# Substitutions in a nanobody designed against a putative phospholipid-binding protein

The target was a putative phospholipid-binding protein, or possibly one domain of it.

Target sequence: MIGQASTLDTGCATEAYDSVRTHLMERQIAHRAFGRIYDLHVDCSGGRVVLQGRCRTYHTKQLAHEAALDLAESSARVDNQIVVG

Starting nanobody, numbered sequentially along the chain: QVQLVETGGGLVQAGGSLRLSCAASGRTFSTLSIAWFRQAPGTEREFVALILTDGETDYADSVKGRFVISRDNDKNMAYLQMNSLKSEDTAIYYCGAFRVNWGGGGGFTVSLMYWGQGTQVTVSS

Predicted starting complex, target first:
């Protein structure tokens, strides 16, 4: 049996792993954006990371995007739906 | 090679409290993060709370302010203190042990290695 962590490394795995991973990712994204994203929500499923929330500047939205890219698996897509305004 | 056993479940009136315990066998407990999940009949298993190896915690919104997770590495125990219980808290509660692997080119990974068999919590109104 070849033991690989690739199924656990595909971003969003089983429902239990999804819940834990989502909570950890939200915390890390909020930290990297210096707490400037209001109502931050992260959905992590199917190799796709969806960011939702509101912030005041495009710089903050970009910080969240870059954080999500760093935290997600290399094959994951980031769908940044954070609203600036 | 970690076994987890949940205890402390039971029948309690709404507004009451229970303390769940998660007993782990094995010498690697201090290197594992712990999470509690719950499952009510006809629903999916729901995240409740987690505590990392460094003691940082997080909670589902539905239990924040009412539940407190903690751990005692010397006793290989994790605990879930449940206060102000509501009927919607009725479920089988499971503890799980997992590892967070930080770093690498793709971010972090989570390996959820072990589960207990669960303990029933029933909140009567």
């Amino acid at each position: 049996m070849i033991g690989q962590a690739s199924t656990l490394d595909t971003g969003c795995a089983t429902e239990a792993y999804d819940s834990v991973r989502t909570h950890l990712m939200e915390r890390q994204i909020a930290h990297r954006a210096f707490g400037r994203i209001y109502d931050l929500h992260v959905d992590c499923s199917g190799g796709r990371v969806v960011l939702q929330g509101r912030c005041r500047t495009y710089h903050t939205k970009q910080l969240a995007h870059e954080a999500a890219l760093d935290l997600a698996e290399s094959s994951a897509r980031v769908d940044n739906q954070i609203v600036v305004g | 090679q970690v076994q987890l056993v949940e205890t402390g479940g039971g029948l309690v009136q709404a507004g009451g409290s229970l303390r769940l315990s998660c007993a782990a066998s094995g010498r690697t407990f201090s290197t594992l993060s712990i999470a509690w999940f719950r499952q009510a009949p006809g629903t999916e298993r729901e995240f409740v709370a987690l505590i990392l190896t460094d003691g940082e915690t997080d909670y589902a919104d539905s239990v924040k302010g009412r539940f407190v997770i903690s751990r005692d590495n010397d006793k290989n125990m994790a605990y879930l203190q449940m206060n102000s219980l509501k009927s919607e808290d009725t479920a089988i509660y499971y503890c799980g042990a997992f590892r967070v692997n930080w770093g690498g080119g793709g971010g972090f990974t989570v390996s959820l290695m072990y589960w207990g068999q669960g303990t029933q919590v029933t909140v009567s109104s």

All structures and effects here were computed, by comparing predicted interfaces, and none was measured.

## 1. Glycine 107 to arginine

The first mutant changed glycine 107 to arginine in the binder's CDR3 loop. The glycine had made a backbone-to-backbone hydrogen bond with the target's Asp70.

The model predicted a stronger interface, and this became the best design so far. The binder shifted, Arg107 packed against Asp70 and formed a salt bridge with it, and the binder's Gly105 gained a backbone hydrogen bond to the target's Arg32. Pairing opposite charges probably outweighed the cost of bringing Arg107 near the positive Arg32.

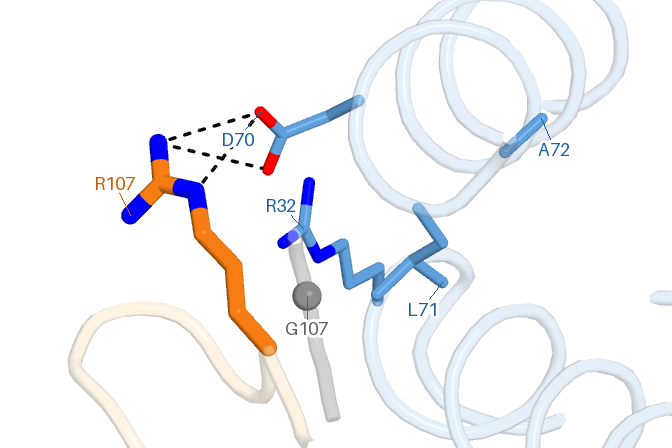
Glycine 107 to arginine, with the old residue in gray, the new in orange and the target's Arg32, Asp70, Leu71 and Ala72 in blue. Only one of the repeated predictions is pictured each time, with dashes for its possible hydrogen bonds; the text follows the consensus of the predictions, so the two can differ.

## 2. Positions 104, 106 and 113

This mutant combined glycine 104 to proline, glycine 106 to proline and methionine 113 to phenylalanine, all in CDR3. Only Gly106 had a steady contact, a backbone hydrogen bond to the target's Gln28.

It won on predicted affinity, and all three substitutions were kept. Pro106 retained the bond and packed against the target's Arg32, Asp70 and Leu71, while Phe113 reached its Ala16, Tyr17 and Val20. Pro104 made no steady contact. The binder's Gly105 lost its bond to Arg32, but Arg107 no longer sat near that like charge. Added packing and a stiffer loop may both have helped.

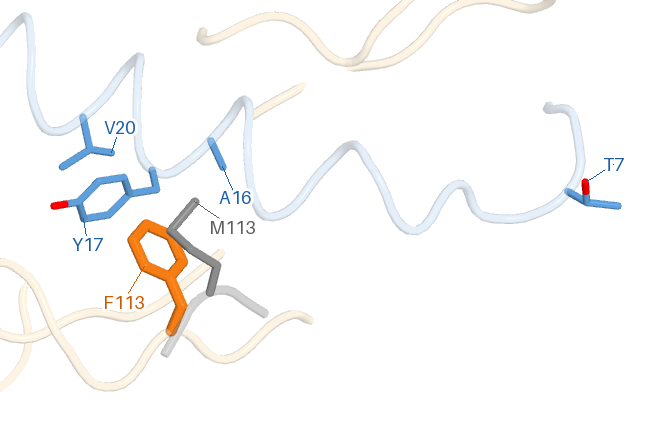
Methionine 113 to phenylalanine, with the target's Thr7, Ala16, Tyr17 and Val20.

## 3. Positions 98, 106 and 107

Three CDR3 substitutions came together: phenylalanine 98 to proline, proline 106 to glycine and arginine 107 to glycine. Phe98 had rested on the target's Val20, while the other two held the region around its Asp70.

This binder was expected to engage the target far less tightly than the best design so far, and was discarded. The model could not place it reliably. Removing several contacting side chains at once was a plausible cause, though none could be singled out.

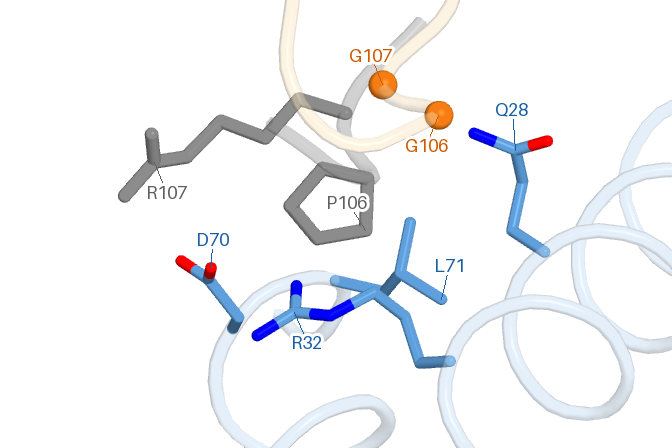
Proline 106 to glycine and arginine 107 to glycine, overlaid on the earlier pose, with the target's Gln28, Arg32, Asp70 and Leu71.

## 4. Tyrosine 59 to tryptophan

In CDR2, the substitution was tyrosine 59 to tryptophan. The tyrosine had only grazed the target's His23.

The mutant roughly matched the best design so far in predicted binding and was not kept. Tryptophan also just brushed His23, suggesting that a larger ring had little to gain here.

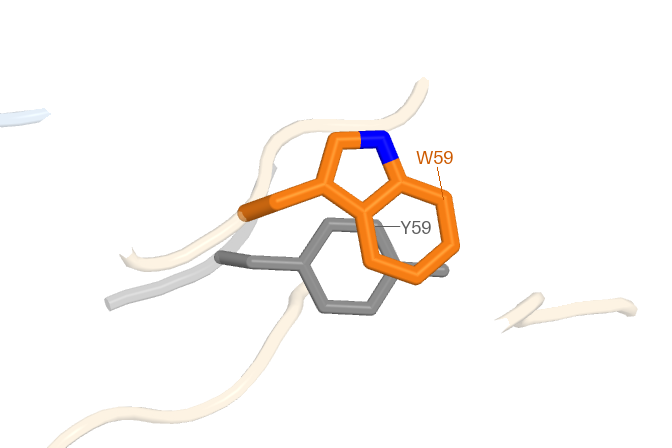
Tyrosine 59 to tryptophan, with no target residue near enough to draw.

## 5. Positions 35, 102 and 108

This mutant carried alanine 35 to isoleucine in CDR1, with tryptophan 102 to threonine and phenylalanine 108 to glutamine in CDR3. Ala35 had no steady contact, and Trp102 lay against the target's Arg27 and Gln28. Phe108 touched its Arg21, Leu24, Met25, Gln28 and Leu71.

Relative to the best design so far, predicted binding was far worse, so the mutant was dropped. Ile35 hardly reached the target, Thr102 lost contact and Gln108 kept only Gln28. The binder shifted, and its Arg45 gained a salt bridge to the target's Glu15, which apparently could not make up for two missing aromatic rings.

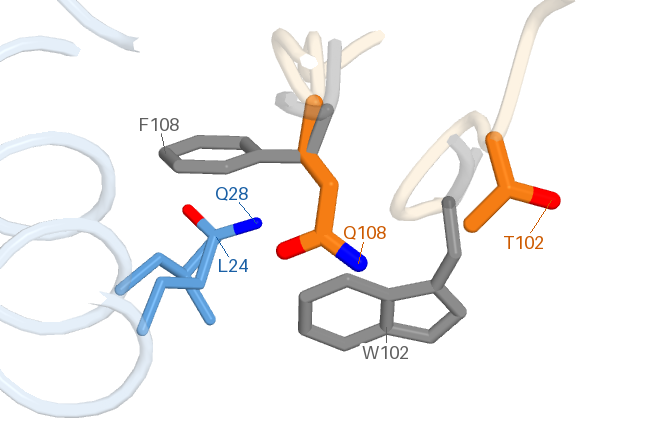
Phenylalanine 108 to glutamine and tryptophan 102 to threonine, with the old binder overlaid on the new pose, beside the target's Leu24 and Gln28.

## 6. Valine 110 to tryptophan

The next substitution was valine 110 to tryptophan, at a CDR3 position that packed against the target's Tyr17.

Built from the best design so far, this was a much weaker binder in the prediction and was set aside. No dependable pose emerged. The bulky double ring may not have fitted against the target helix.

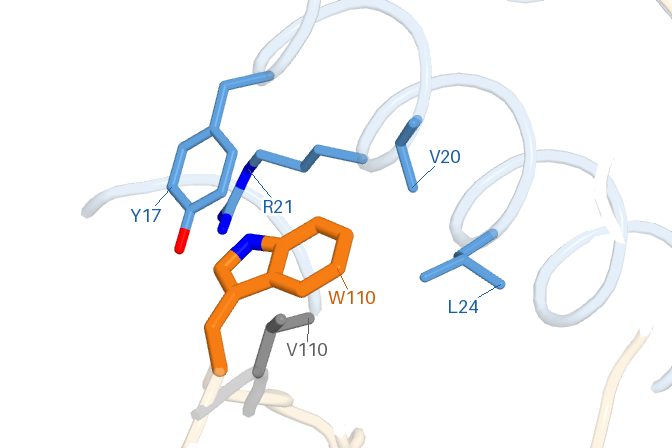
Valine 110 to tryptophan, with the target's Tyr17, Val20, Arg21 and Leu24.

## 7. Positions 56, 98 and 108

Glutamate 56 to proline in CDR2 accompanied phenylalanine 98 to tyrosine and phenylalanine 108 to isoleucine. Glu56 had formed a salt bridge with the target's Arg27, Phe98 touched its Val20, and Phe108 covered the patch around its Leu24.

The model indicated a greatly weakened interface, and nothing was kept. Pro56 still touched Arg27 but had no charge to pair with it, and Tyr98 stayed on Val20. Ile108 lost the target's Arg21 and Gln28, and the binder shifted. Both the lost salt bridge and the reduced packing could have contributed.

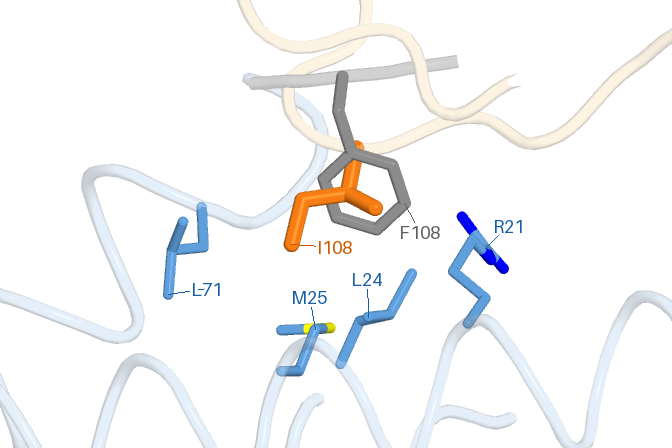
Phenylalanine 108 to isoleucine, with the old binder overlaid on the new pose, beside the target's Arg21, Leu24, Met25 and Leu71.

## 8. Aspartate 58 to isoleucine

This mutant changed aspartate 58 to isoleucine in CDR2. The aspartate had hydrogen-bonded to the target's His23 while sitting near its negatively charged Glu26.

It came out ahead on predicted affinity and became the best design so far. Ile58 packed against the target's His23 and Arg27, and in the shifted pose the binder's Leu52 left the target's Leu24. Relief of charge repulsion, together with new packing, probably outweighed the lost hydrogen bond.

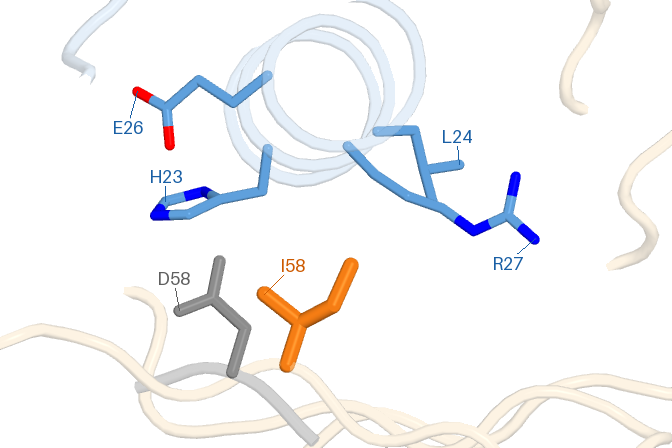
Aspartate 58 to isoleucine, with the target's His23, Leu24, Glu26 and Arg27.

## 9. Positions 52, 106 and 107

Leucine 52 to glutamate in CDR2 was combined with proline 106 to asparagine and arginine 107 to lysine. Leu52 had leaned on the target's Arg27, Pro106 contacted its Gln28, Arg32 and Asp70, and Arg107 had a salt bridge and a hydrogen bond to Asp70.

The binder bearing these was predicted to hold the target far less tightly and was dropped. Glu52 formed a salt bridge with Arg27, but Asn106 and Lys107 scarcely reached the target. Loosening CDR3 probably cost more than the new charge pair returned.

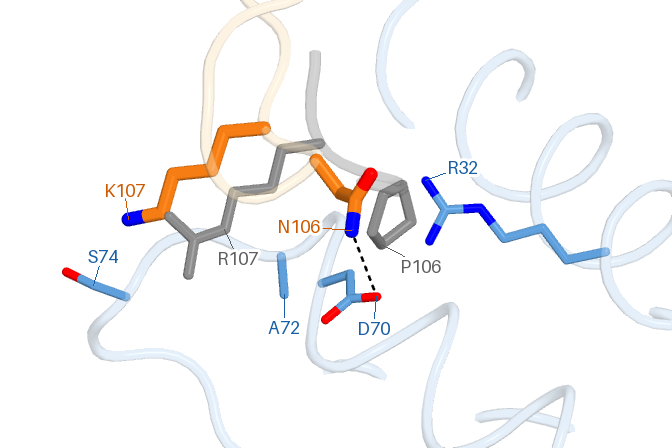
Proline 106 to asparagine and arginine 107 to lysine, with the old binder overlaid on the new pose, beside the target's Arg32, Asp70, Ala72 and Ser74.

## 10. Arginine 107 to glycine

Here arginine 107 to glycine was tried alone. The arginine had bonded to both the side chain and the backbone of the target's Asp70.

This mutant underperformed the best design so far in modelled binding, so arginine stayed. Glycine made a backbone hydrogen bond to Asp70 but no salt bridge. The pose shifted, and the binder's Pro106 lost its bond to the target's Gln28. Like mutant 1, this suggested that arginine helped anchor the loop.

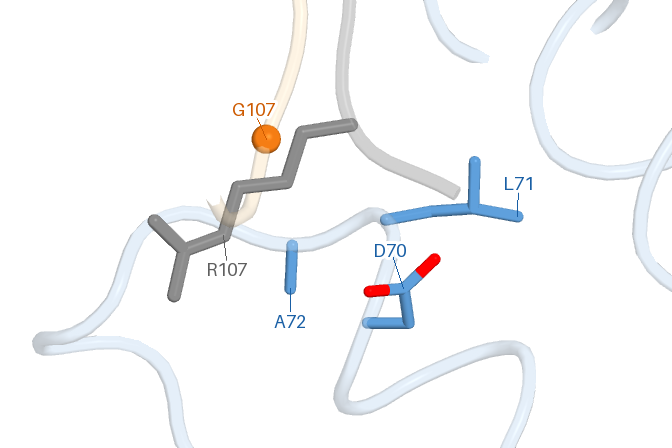
Arginine 107 to glycine, with the old binder overlaid on the new pose, beside the target's Asp70, Leu71 and Ala72.

## 11. Positions 102, 106 and 108

This mutant combined tryptophan 102 to asparagine, proline 106 to valine and phenylalanine 108 to methionine. All three original CDR3 residues had contacted the target's Gln28, among other neighbors.

Its predicted binding was much worse than that of the best design so far, and it was discarded. Asn102 only skimmed Gln28, Val106 had no steady contact, and Met108 kept most of phenylalanine's partners but lost the target's Arg21. The binder's unchanged Arg107 also lost its salt bridge, suggesting that these loop contacts depended on one another.

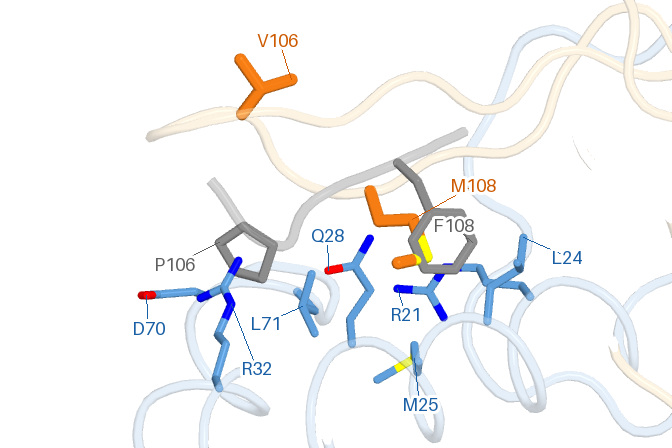
Phenylalanine 108 to methionine and proline 106 to valine, with the target's Arg21, Leu24, Met25, Gln28, Arg32, Asp70 and Leu71.

## 12. Positions 100, 105 and 114

The CDR3 substitutions here were valine 100 to isoleucine, glycine 105 to serine and tyrosine 114 to alanine. Val100 had packed on the target's Leu24, Gly105 grazed its Gln28, and Tyr114 had no steady contact.

Compared with its parent, this was the weaker predicted binder and was not kept. Ile100 still met Leu24, Ser105 brushed the target's Arg32, and Ala114 made no steady contact. Elsewhere, the binder's Arg107 lost its hydrogen bond to the target's Asp70, and Phe113 left the target's Val20. These small changes did not reveal which substitution was responsible.

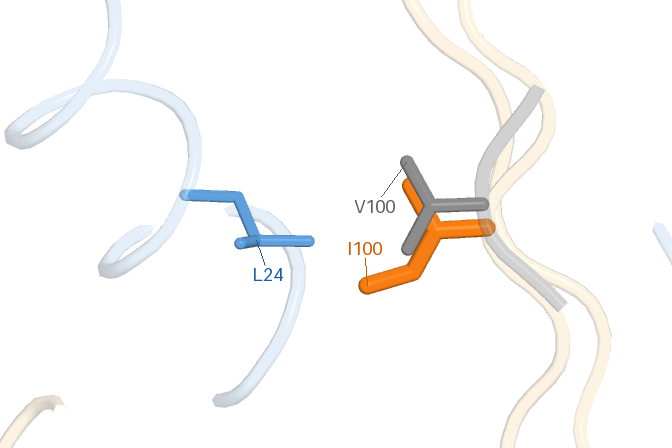
Valine 100 to isoleucine, with the target's Leu24.

## 13. Phenylalanine 113 to tyrosine

This mutant changed phenylalanine 113 to tyrosine, adding a hydroxyl to the CDR3 ring that lay against the target's Tyr17 and Val20.

The model predicted a weaker interface, so phenylalanine stayed. Tyr113 had no steady contact with the target. Its polar hydroxyl may have been hard to accommodate on this largely nonpolar surface.

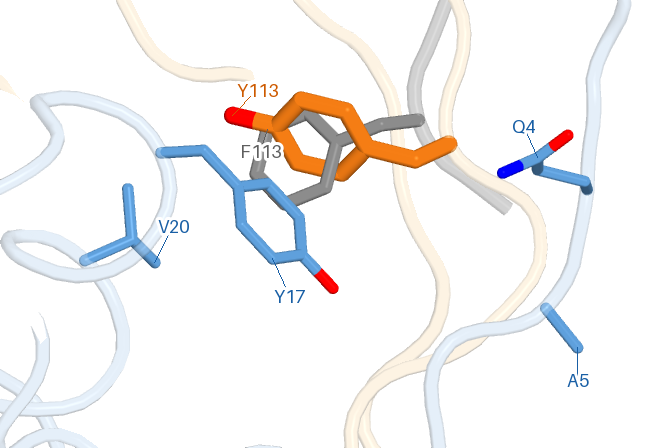
Phenylalanine 113 to tyrosine, with the target's Gln4, Ala5, Tyr17 and Val20.

## 14. Positions 105 and 110

Glycine 105 to serine was paired with valine 110 to isoleucine. Gly105 had lightly touched the target's Gln28, and Val110 packed against its Tyr17.

The pair won on predicted affinity, giving a new best design so far. Ser105 made a backbone hydrogen bond to the target's Arg32, and Ile110 reached its Tyr17, Val20, Arg21 and Leu24. The binder's Arg107 lost its hydrogen bond to the target's Asp70 but kept the salt bridge. One extra carbon at position 110 may have filled space that tryptophan overfilled, although neither substitution was tested alone.

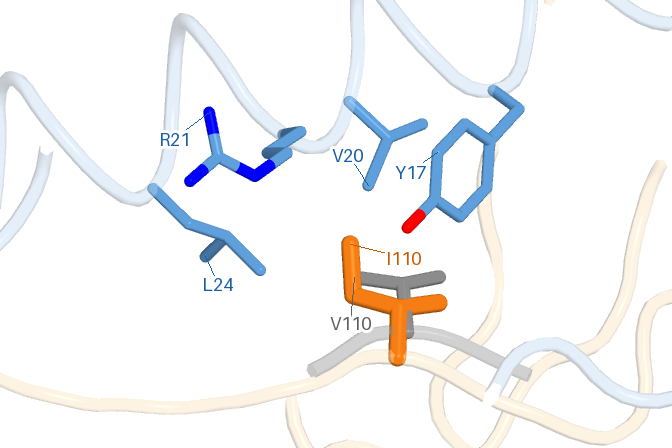
Valine 110 to isoleucine, with the target's Tyr17, Val20, Arg21 and Leu24.

## 15. Proline 106 to glycine

Next came proline 106 to glycine on its own. The proline had packed against the target's Arg32, Ala67, Asp70 and Leu71, with a backbone hydrogen bond to its Gln28.

This binder was expected to engage the target less tightly, and proline was retained. Glycine preserved the hydrogen bond but none of the packing. The proline ring therefore seemed to matter, through its contacts and perhaps its rigidity.

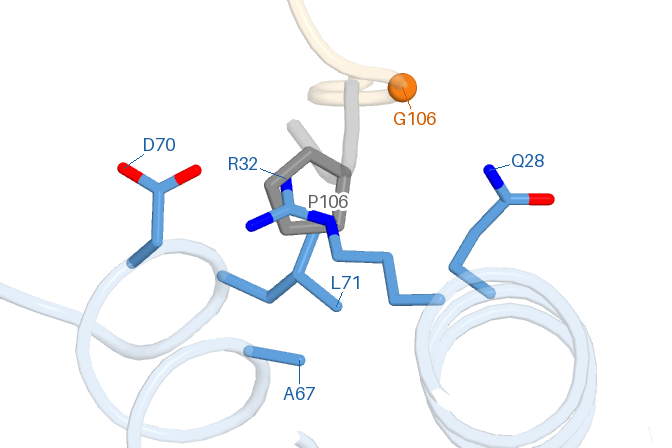
Proline 106 to glycine, with the target's Gln28, Arg32, Ala67, Asp70 and Leu71.

## 16. Serine 111 to threonine

This mutant changed serine 111 to threonine, at a CDR3 position with no steady target contact.

Its computed binding was about level with the best design so far, and it was not adopted. Threonine made no steady contact either, so its extra methyl group presumably had nothing to pack against.

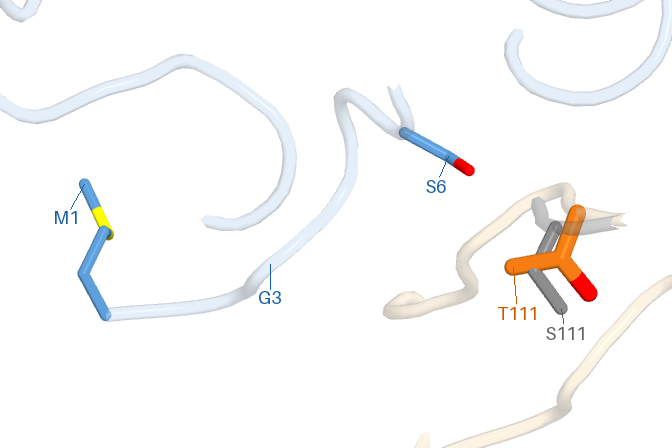
Serine 111 to threonine, with the target's Met1, Gly3 and Ser6.

## 17. Phenylalanine 108 to isoleucine

Phenylalanine 108 to isoleucine was now tried alone. The ring had spanned the target's Arg21, Leu24, Met25, Gln28 and Leu71.

Relative to the best design so far, the mutant was predicted to bind far worse and was dropped. Ile108 reached only Leu24 and Leu71. The binder shifted, and its Pro106 lost the target's Gln28 and Arg32. Hydrophobicity alone seemed insufficient here without the ring's breadth.

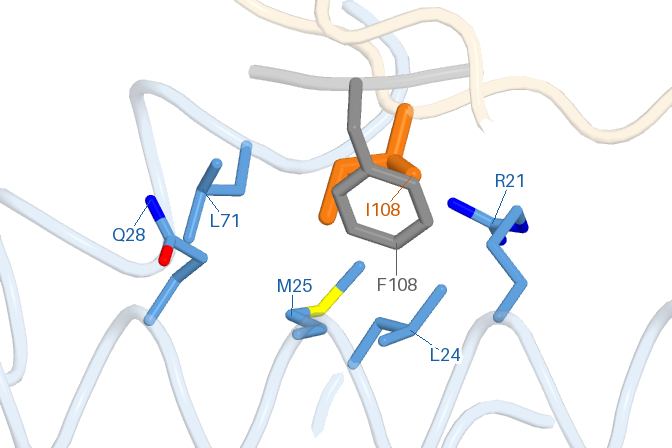
Phenylalanine 108 to isoleucine, with the target's Arg21, Leu24, Met25, Gln28 and Leu71.

## 18. Phenylalanine 108 to valine

At the same position, between the target's Leu24, Met25 and Leu71, the substitution was phenylalanine 108 to valine.

Also built from the best design so far, this was a far weaker predicted binder and was discarded. Val108 made a backbone hydrogen bond to the target's Arg21 but lost the packing. The pose moved and the binder's Pro106 again lost contacts, suggesting that phenylalanine also held the neighboring loop in place.

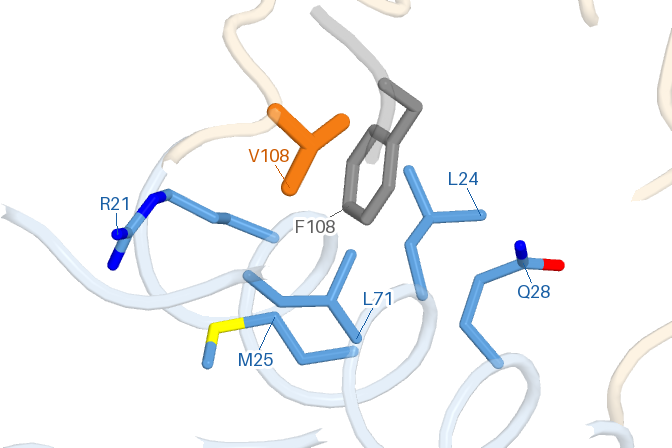
Phenylalanine 108 to valine, with the target's Arg21, Leu24, Met25, Gln28 and Leu71.

## 19. Positions 106 and 114

Proline 106 to alanine came with tyrosine 114 to glutamate. Pro106 had nestled among the target's Gln28, Arg32, Ala67, Asp70 and Leu71, while Tyr114 just reached its Ser6.

The model pointed to a much weaker interface, and neither was kept. Ala106 retained only the backbone bond to Gln28, and Glu114 had no steady contact. Glycine at 106 had lost the same packing at a smaller cost, so the contacts did not fully explain this drop, and Glu114 may have contributed.

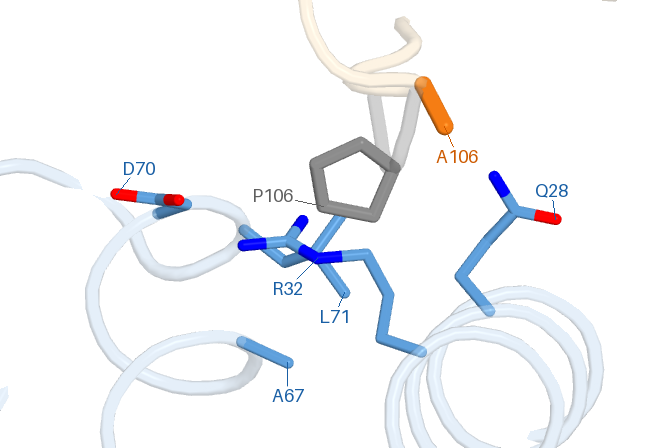
Proline 106 to alanine, with the target's Gln28, Arg32, Ala67, Asp70 and Leu71.

## The best design and what the target favors

Mutant 14 was the best overall, with a confidently modelled interface and far better predicted binding than the starting nanobody. It had acquired Ile58, Pro104, Ser105, Pro106, Arg107, Ile110 and Phe113.

Final sequence: QVQLVETGGGLVQAGGSLRLSCAASGRTFSTLSIAWFRQAPGTEREFVALILTDGETIYADSVKGRFVISRDNDKNMAYLQMNSLKSEDTAIYYCGAFRVNWGPSPRFTISLFYWGQGTQVTVSS

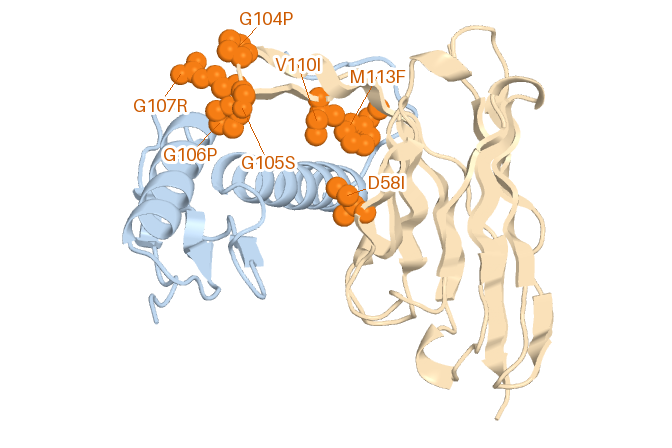
The final complex, with the target in pale blue, the binder in pale orange and side chains that differ from the start as orange spheres.

The predictions favor a binder that covers the target's helical face from Ala16 to Arg32 and reaches across to Asp70 and Leu71, mainly through CDR3. The clearest preference is for phenylalanine at binder position 108, against the target's Leu24, Met25 and Leu71, as every mutant lacking it fared far worse. Beside it, the model favors proline at 106 for compact packing and arginine at 107 to pair with the target's Asp70.

Around the target's Tyr17 and Val20, the predictions favor well-fitted nonpolar side chains: phenylalanine at binder position 113 and probably isoleucine at 110. In CDR2, they favor isoleucine at 58 against the target's His23 and Arg27. The binder's Glu56, Phe98, Val100 and Trp102 also contact this face, but were never changed alone, so their individual importance is uncertain.

The predictions argue against smaller side chains at binder position 108, glycine at 106 or 107, tryptophan at 110, tyrosine at 113 and a negative charge at 58, near the target's Glu26. Conservative substitutions at binder positions 59 and 111, which lie at or beyond the edge of the interface, made little predicted difference.